# Substitutions in a minibinder against glucose-specific enzyme IIA

The target was the glucose-specific phosphotransferase enzyme IIA component from Bacillota.

Target sequence: MFSFFKKKEAPVEENKTPVLTAYLSGKVIPIDEVKDEVFSSKALGDGLGIEPEGNVIVAPCAGTVSALMEGSKHAVGLTLSNGAEILIHEGIDTVNMEGEGFKYFVKEGQKVNAGDKLLQFDSEKIKAHGYETTCIFVVTNGDEYPDMKLHTGMDAVQGETVIAEF

Starting binder sequence: DEEERRRRRERFKRIIREIYEIMGRLMGEEMAEEFEEDMEEIDDEFEGSDGDSEAFQKFVQELLDVVKRYRKRIREARRRRRR

Modelled complex:
């Protein structure tokens, strides 16, 4: 009975406490170890970094694409069902590459599911500019979520390893 | 020495550009104009300094303080819209 099936899905939609998986494979570091004063100070919110082992960033959970950097293409913002606003930012100083080596898979306003491709980057071009490839994750309205837990210090598998819990 | 000062000035400009890209997506037009004025004042003060390591650290901290202040204002503006 399909209504019976719908009722079983209701417990799965407790989106008040989304669980986020790694947007990249690689070493997950605490935000204060990111080599950038803006991010490491938490001026833009609490978060973490991943030292990437791949070149395609995927959505860490379901959400809506709320911000794209059309000129520089180095960052993507998602708004989660609980209202949390996350920013995933590829590299350090990479805004100054003016989009070179970056490609979006999504449009502003697009709904995404966990594992959907968001952004591709060329790590060789980033390194050629002398920039770090660290991919930073911050929750820009994180002060509204005091129970949020961040998990760092491990090697993550993209789409599998839990990095954040609300 | 003078090469290091040049590198610090280039780094400072990159920090400002990054901040503009991120923060500009979060503010309305009026708040963004006010933010830009505050950031430009700090940029001008650093340009007028010796550009040494102490000056760089000081003015980067001032940029970060401005960012924190405006993040708070953005949160307050969002709460007002929910009323």
């Amino acid at each position: 009975m399909f209504s019976f099936f719908k009722k079983k899905e209701a417990p799965v939609e407790e989106n008040k406490t989304p669980v986020l998986t790694a947007y990249l494979s690689g070493k997950v570091i605490p935000i204060d170890e990111v080599k950038d004063e803006v991010f490491s100070s938490k001026a833009l919110g609490d978060g973490l970094g991943i030292e990437p082992e791949g070149n395609v960033i995927v959505a860490p959970c379901a959400g809506t694409v709320s911000a794209l950097m059309e000129g520089s293409k180095h960052a993507v913002g998602l708004t989660l069902s609980n209202g949390a606003e996350i920013l995933i930012h590829e590299g350090i100083d990479t805004v100054n590459m003016e989009g070179e080596g970056f490609k979006y898979f999504v449009k502003e306003g697009q709904k995404v599911n966990a594992g959907d491709k968001l952004l591709q980057f060329d790590s060789e071009k980033i390194k050629a500019h002398g920039y770090e490839t660290t991919c930073i994750f911050v929750v820009t309205n994180g002060d509204e979520y005091p129970d949020m837990k961040l998990h760092t210090g491990m090697d993550a598998v993209q789409g599998e390893t839990v990095i954040a819990e609300f | 020495d003078e090469e290091e000062r040049r590198r610090r000035r280039e780094r400072f400009k990159r920090i400002i550009r990054e901040i503009y890209e991120i923060m500009g997506r979060l503010m309305g037009e009026e708040m963004a104009e006010e933010f830009e004025e505050d950031m430009e004042e700090i940029d001008d003060e650093f340009e007028g300094s010796d550009g040494d390591s102490e000056a760089f650290q000081k003015f980067v901290q001032e940029l970060l303080d401005v960012v924190k202040r405006y993040r708070k204002r953005i949160r307050e503006a969002r709460r007002r819209r929910r009323r």

All structures and changes in binding described here came from computation, not experiment.

## Glu18Tyr/Ile19Val

The starting binder served as the first template. In its first helix, Glu18 hydrogen-bonded to target His74 and His89, and Ile19 rested against target Val38. The variant ranked far lower. The binder shifted, and Tyr18 bonded to target Asp36 instead, while Val19 still touched Val38. Losing the histidine bonds was a plausible cause, although the substitutions were not separated.

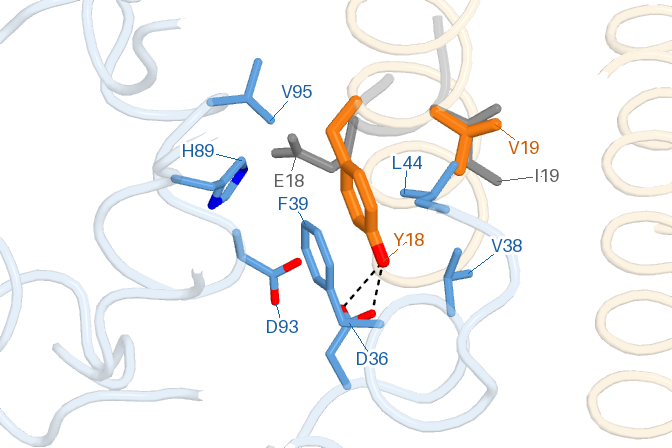
Glu18Tyr/Ile19Val near target Asp36, Val38 and His89, with old side chains gray, new ones orange and target residues blue. In every panel, a dashed line is a polar contact in that particular model; the text counts only contacts that most of the models share.

## Leu26Lys

Leu26, in helix 1, had no stable contact with the target. Lysine there was predicted to impair binding. It formed a salt bridge with target Glu108, but binder Arg11 lost its bridges to target Asp36 and Glu37, which may have outweighed the gain.

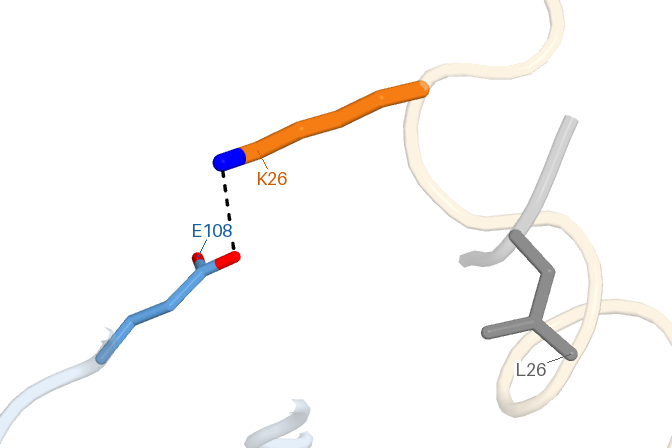
Leu26Lys beside target Glu108, with the old binder laid onto the new pose.

## Glu18His/Arg71Trp/Arg75Leu

Glu18 engaged the target histidines. In helix 3, Arg71 hydrogen-bonded to the target backbone at Ala43 and Thr140, and Arg75 paired with target Asp143. This variant ranked lower. In a shifted pose, His18 bonded to target Asp36, Trp71 met target Leu87, and Leu75 touched target Ser66 and Glu85. These contacts apparently could not replace the original polar ones.

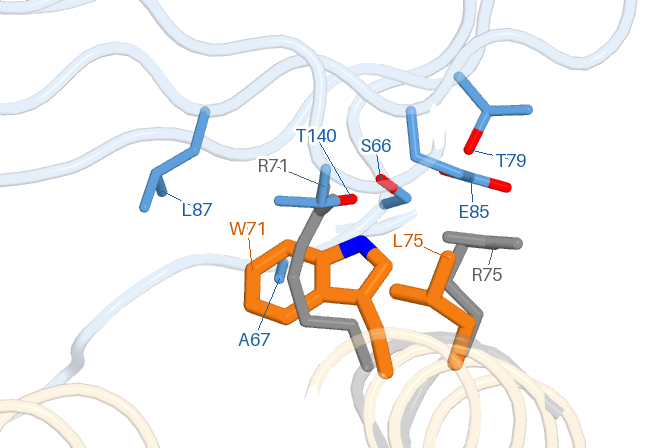
Arg71Trp/Arg75Leu near target Ser66, Glu85 and Leu87, with the old binder laid onto the new pose.

## Arg71Glu

Besides bonding to the target backbone, Arg71 lay against target Ala43 and Leu44. With its charge reversed, the binder was predicted to bind more weakly. Glu71 only grazed target Thr140. Glutamate is shorter and cannot donate hydrogen bonds to backbone carbonyls, which probably explained the loss.

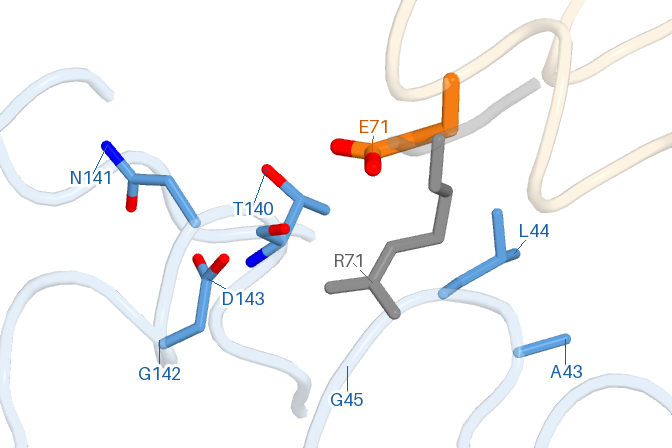
Arg71Glu near target Ala43, Leu44, Thr140 and Asp143.

## Arg14Glu/Arg17Met/Arg78Ser

Arg14 and Arg17 in helix 1 and Arg78 in helix 3 formed salt bridges with target Asp93, Glu98 and Glu85, respectively. Replacing them together was predicted to impair binding greatly. Met17 and Ser78 made no lasting contacts, and Glu14 sat near the like-charged Asp93. A poorer charge match was the likely cause, though no single substitution could be blamed.

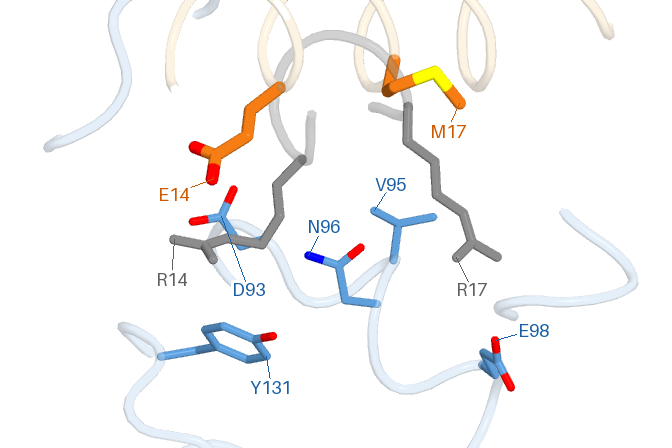
Arg14Glu/Arg17Met near target Asp93, Asn96 and Glu98.

## Glu18Asp/Phe56Tyr/Lys68Ile

Glu18 bonded to the target histidines, while in helix 3, Phe56 brushed target Glu37 and Lys68 leaned on target Ala43. The variant ranked far higher and became the template. Asp18 kept the histidine bonds, Tyr56 added a hydrogen bond to Glu37, and Ile68 stayed against Ala43. A shorter, less flexible acid, the new hydroxyl or more hydrophobic packing could each have helped.

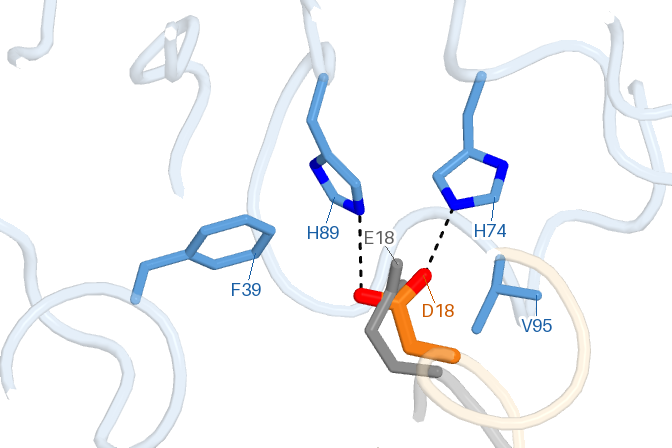
Glu18Asp near target Phe39, His74, His89 and Val95.

## Arg14Tyr/Asp18Trp/Arg71Tyr

Arg14 paired with target Asp93, Asp18 with the target histidines, and Arg71 with the target backbone and Asp143. The aromatic replacements ranked far lower. The binder could not be placed reliably, so its new contacts were unknown. Bulky rings may have disrupted several polar anchors at once.

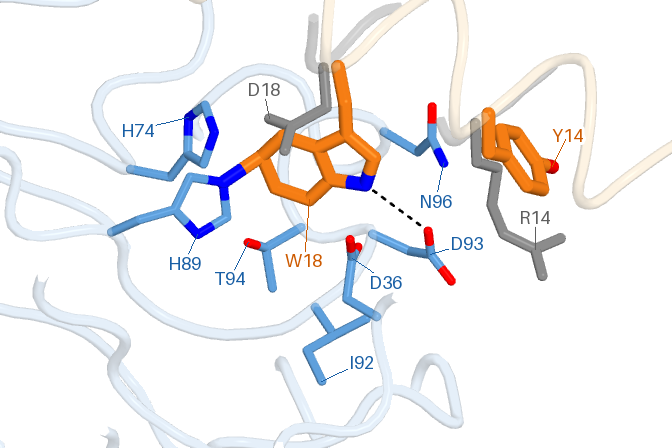
Arg14Tyr/Asp18Trp with target His74, His89 and Asp93.

## Arg11Asn

From helix 1, Arg11 formed salt bridges with target Asp36, Glu37 and Asp93. The asparagine variant was predicted to bind much more weakly. Asn11 scarcely reached Asp93, suggesting that this acidic cluster called for a long, positively charged side chain.

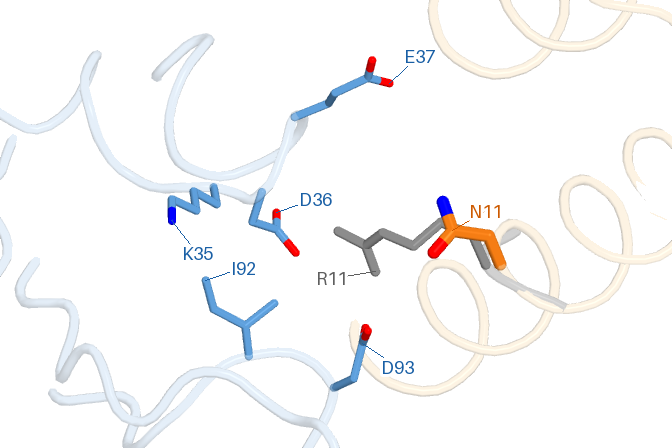
Arg11Asn near target Asp36, Glu37 and Asp93.

## Ile19Leu/Val67Phe/Arg71Val

Ile19 touched target Val38, Val67 in helix 3 touched target Ala43 and Leu44, and Arg71 held the target backbone. The combination ranked far lower. The binder moved, leaving Leu19 only skimming Val38, Phe67 against Leu44, and Val71 without a steady partner. Given the Arg71Glu result, removing the arginine probably contributed.

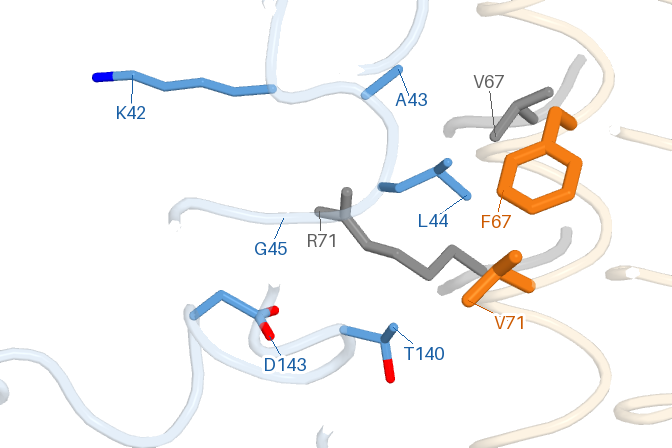
Val67Phe/Arg71Val near target Ala43, Leu44 and Thr140.

## Arg11Glu

This substitution reversed the charge of Arg11, the partner of target Asp36, Glu37 and Asp93. It was predicted to impair binding. Glu11 made no stable contact, and binder Tyr56 lost its hold on Glu37. The missing salt bridges were again the likely cause, but the contacts did not explain why glutamate cost less than asparagine.

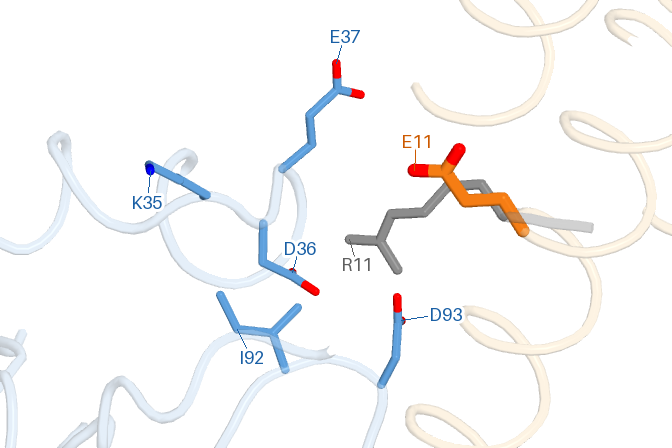
Arg11Glu near target Asp36, Glu37 and Asp93.

## Arg17Glu/Ile19Val/Arg82Lys

Arg17 bonded to target Asn96 and Glu98, Ile19 touched target Val38, and Arg82, in the binder's tail, lightly brushed target Gly83 and Glu85. The variant ranked far lower. Glu17 retained only packing against target Val95, Val19 still met Val38, and Lys82 had no steady partner. Losing Arg17's polar contacts seemed the likeliest cause, although the smaller Val19 could also have mattered.

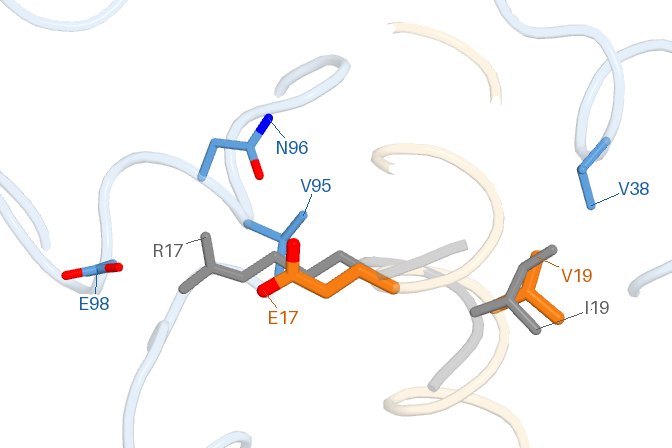
Arg17Glu/Ile19Val near target Val38, Val95, Asn96 and Glu98.

## Arg14Ser

Arg14 lay against target Asp93 and Asn96, forming a salt bridge with the former. Serine was predicted to improve binding and was carried into the template. Ser14 hydrogen-bonded to Asn96. With binder Arg11 already engaging Asp93, a small polar residue may have served better than another flexible arginine.

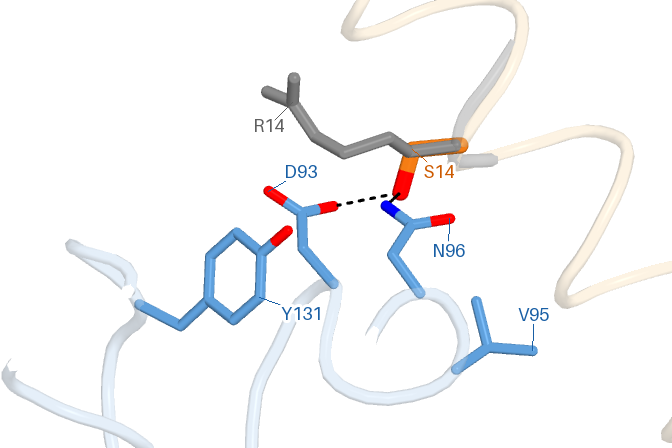
Arg14Ser near target Asp93 and Asn96.

## Asp18Tyr/Ile68Leu/Arg78Thr

Asp18 held the target histidines, Ile68 touched target Ala43, and Arg78 paired with target Glu85. This variant was predicted to bind far more weakly. Tyr18 again bonded to target Asp36 in place of the histidines, Leu68 kept the Ala43 contact, and Thr78 lost the salt bridge. The changes at positions 18 and 78 were therefore the more likely causes.

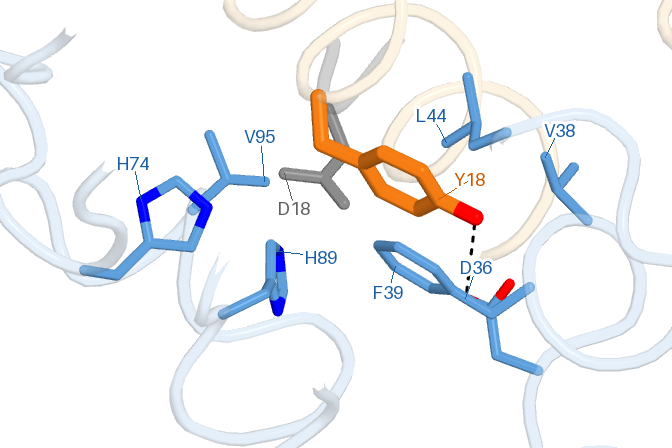
Asp18Tyr near target Asp36, His74 and His89.

## Arg11Ala/Ile22Val/Tyr56Gln

Arg11 bridged the target's acidic cluster, Ile22 in helix 1 nestled against target Leu44 and Leu87, and Tyr56 bonded to target Glu37. The result ranked far lower. Ala11 and Gln56 had no lasting contacts, and Val22 kept only Leu87. Earlier variants pointed to the loss of Arg11, though the other substitutions may have added to it.

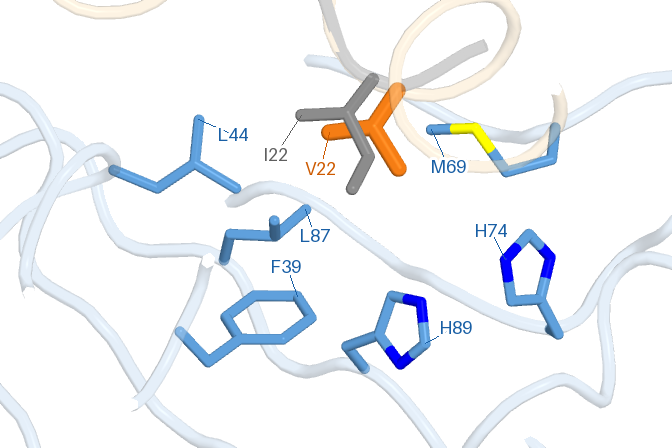
Ile22Val near target Phe39, Leu44 and Leu87.

## Ile19Leu/Leu64Ile

Ile19 and helix 3's Leu64 both touched target Val38, and Leu64 also reached target Ala43. The variant was predicted to bind more tightly and became the template. Both new residues retained Val38, Ile64 exchanged Ala43 for target Ser41, and binder Arg11 gained packing against target Asp93. The altered branching perhaps improved the fit. Leu19 had also appeared in a much lower-ranked combination, so its own effect remained uncertain.

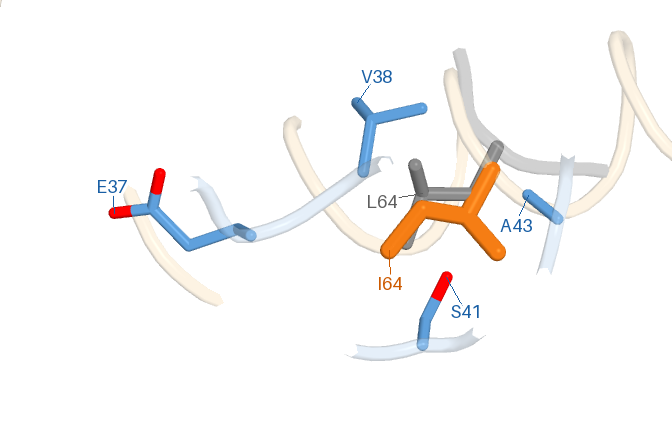
Leu64Ile near target Val38, Ser41 and Ala43.

## Arg11Glu/Asp18Ile/Tyr56Val

Arg11 engaged the target's acidic cluster, Asp18 its histidines, and Tyr56 its Glu37. Together the substitutions were predicted to impair binding severely. In a shifted pose, Glu11 bonded to the backbone of target Asp93 but lay near the negative charges of that residue and target Asp36. Ile18 moved to target Met69 and Leu87, and Val56 merely touched Glu37. Repulsion and lost hydrogen bonds probably acted together.

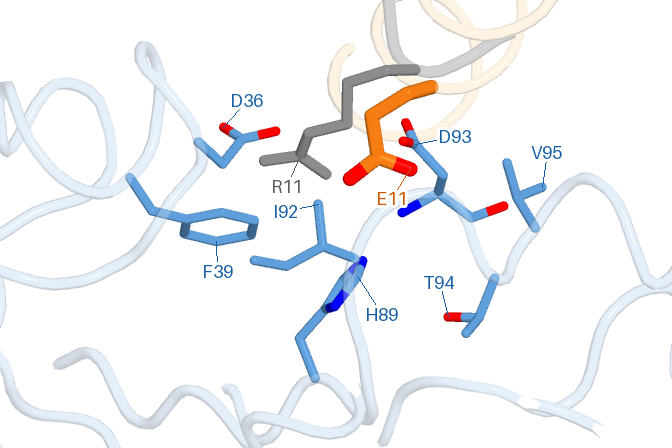
Arg11Glu near target Asp36 and Asp93, with the old binder laid onto the new pose.

## Glu21Arg

In the template, Glu21 of helix 1 made only glancing contact with target Met69, Ser72 and Val95. The arginine variant ranked about the same and was not kept. Arg21 grazed the same residues, suggesting that charge mattered little here.

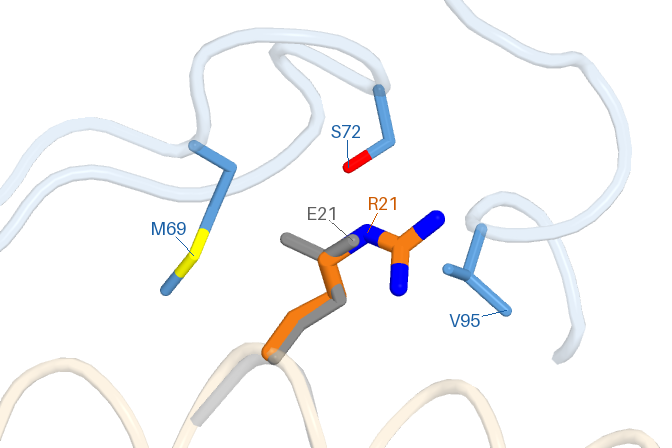
Glu21Arg near target Met69, Ser72 and Val95.

## Asp18Ile

Asp18 hydrogen-bonded to target His74 and His89 and touched target Val95. With isoleucine, the design ranked lower. Ile18 rested against His89 without hydrogen bonds, and binder Arg17 lost its links to target Asn96 and Glu98. This single substitution supported the inference that the histidines favored a carboxylate over hydrophobic contact.

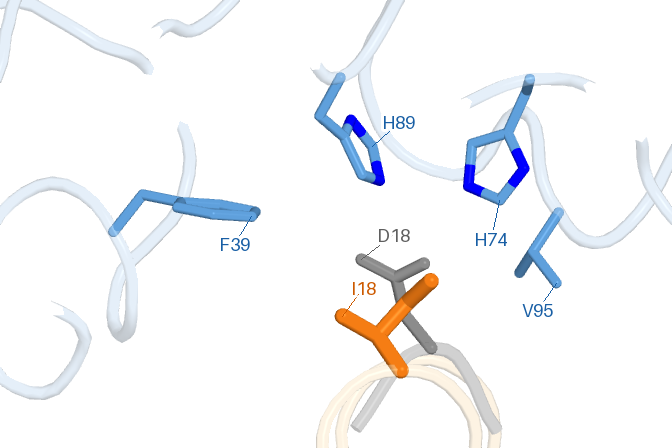
Asp18Ile near target His74, His89 and Val95.

## The final design and what the target favors

The best design carried Arg14Ser/Glu18Asp/Ile19Leu/Phe56Tyr/Leu64Ile/Lys68Ile. It ranked far higher than the start, with a confidently predicted interface.

Final binder sequence: DEEERRRRRERFKSIIRDLYEIMGRLMGEEMAEEFEEDMEEIDDEFEGSDGDSEAYQKFVQELIDVVIRYRKRIREARRRRRR

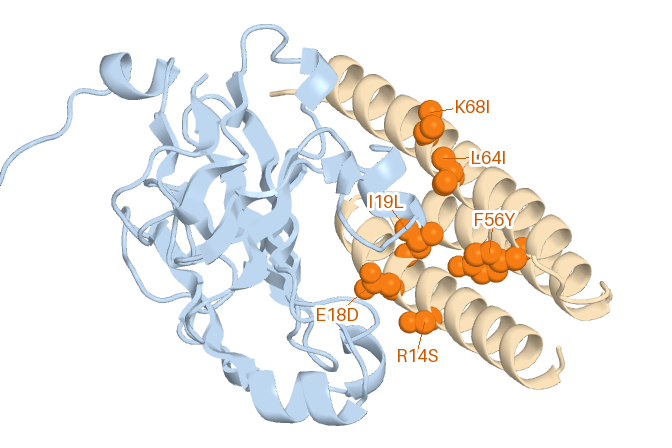
The final complex, with the target pale blue, the binder pale orange and side chains that differ from the start as orange spheres.

The predictions favored polar anchors on binder helices 1 and 3. The best supported were Arg11 at target Asp36, Glu37 and Asp93, a carboxylate at position 18 facing target His74 and His89, and Arg71 at the target backbone. Arg17 and Arg78, which paired with target acids, and Tyr56, which bonded to target Glu37, also appeared useful but were changed only in combinations. Position 14 favored serine over arginine.

Around these anchors, the favored design placed aliphatic side chains at binder positions 19, 22, 64, 67 and 68 against target Val38, Ala43, Leu44 and Leu87. The predictions argued against replacing Arg11 or Arg71, putting aromatic or hydrophobic residues at position 18, introducing lysine at position 26, or facing the target's acids with more acids.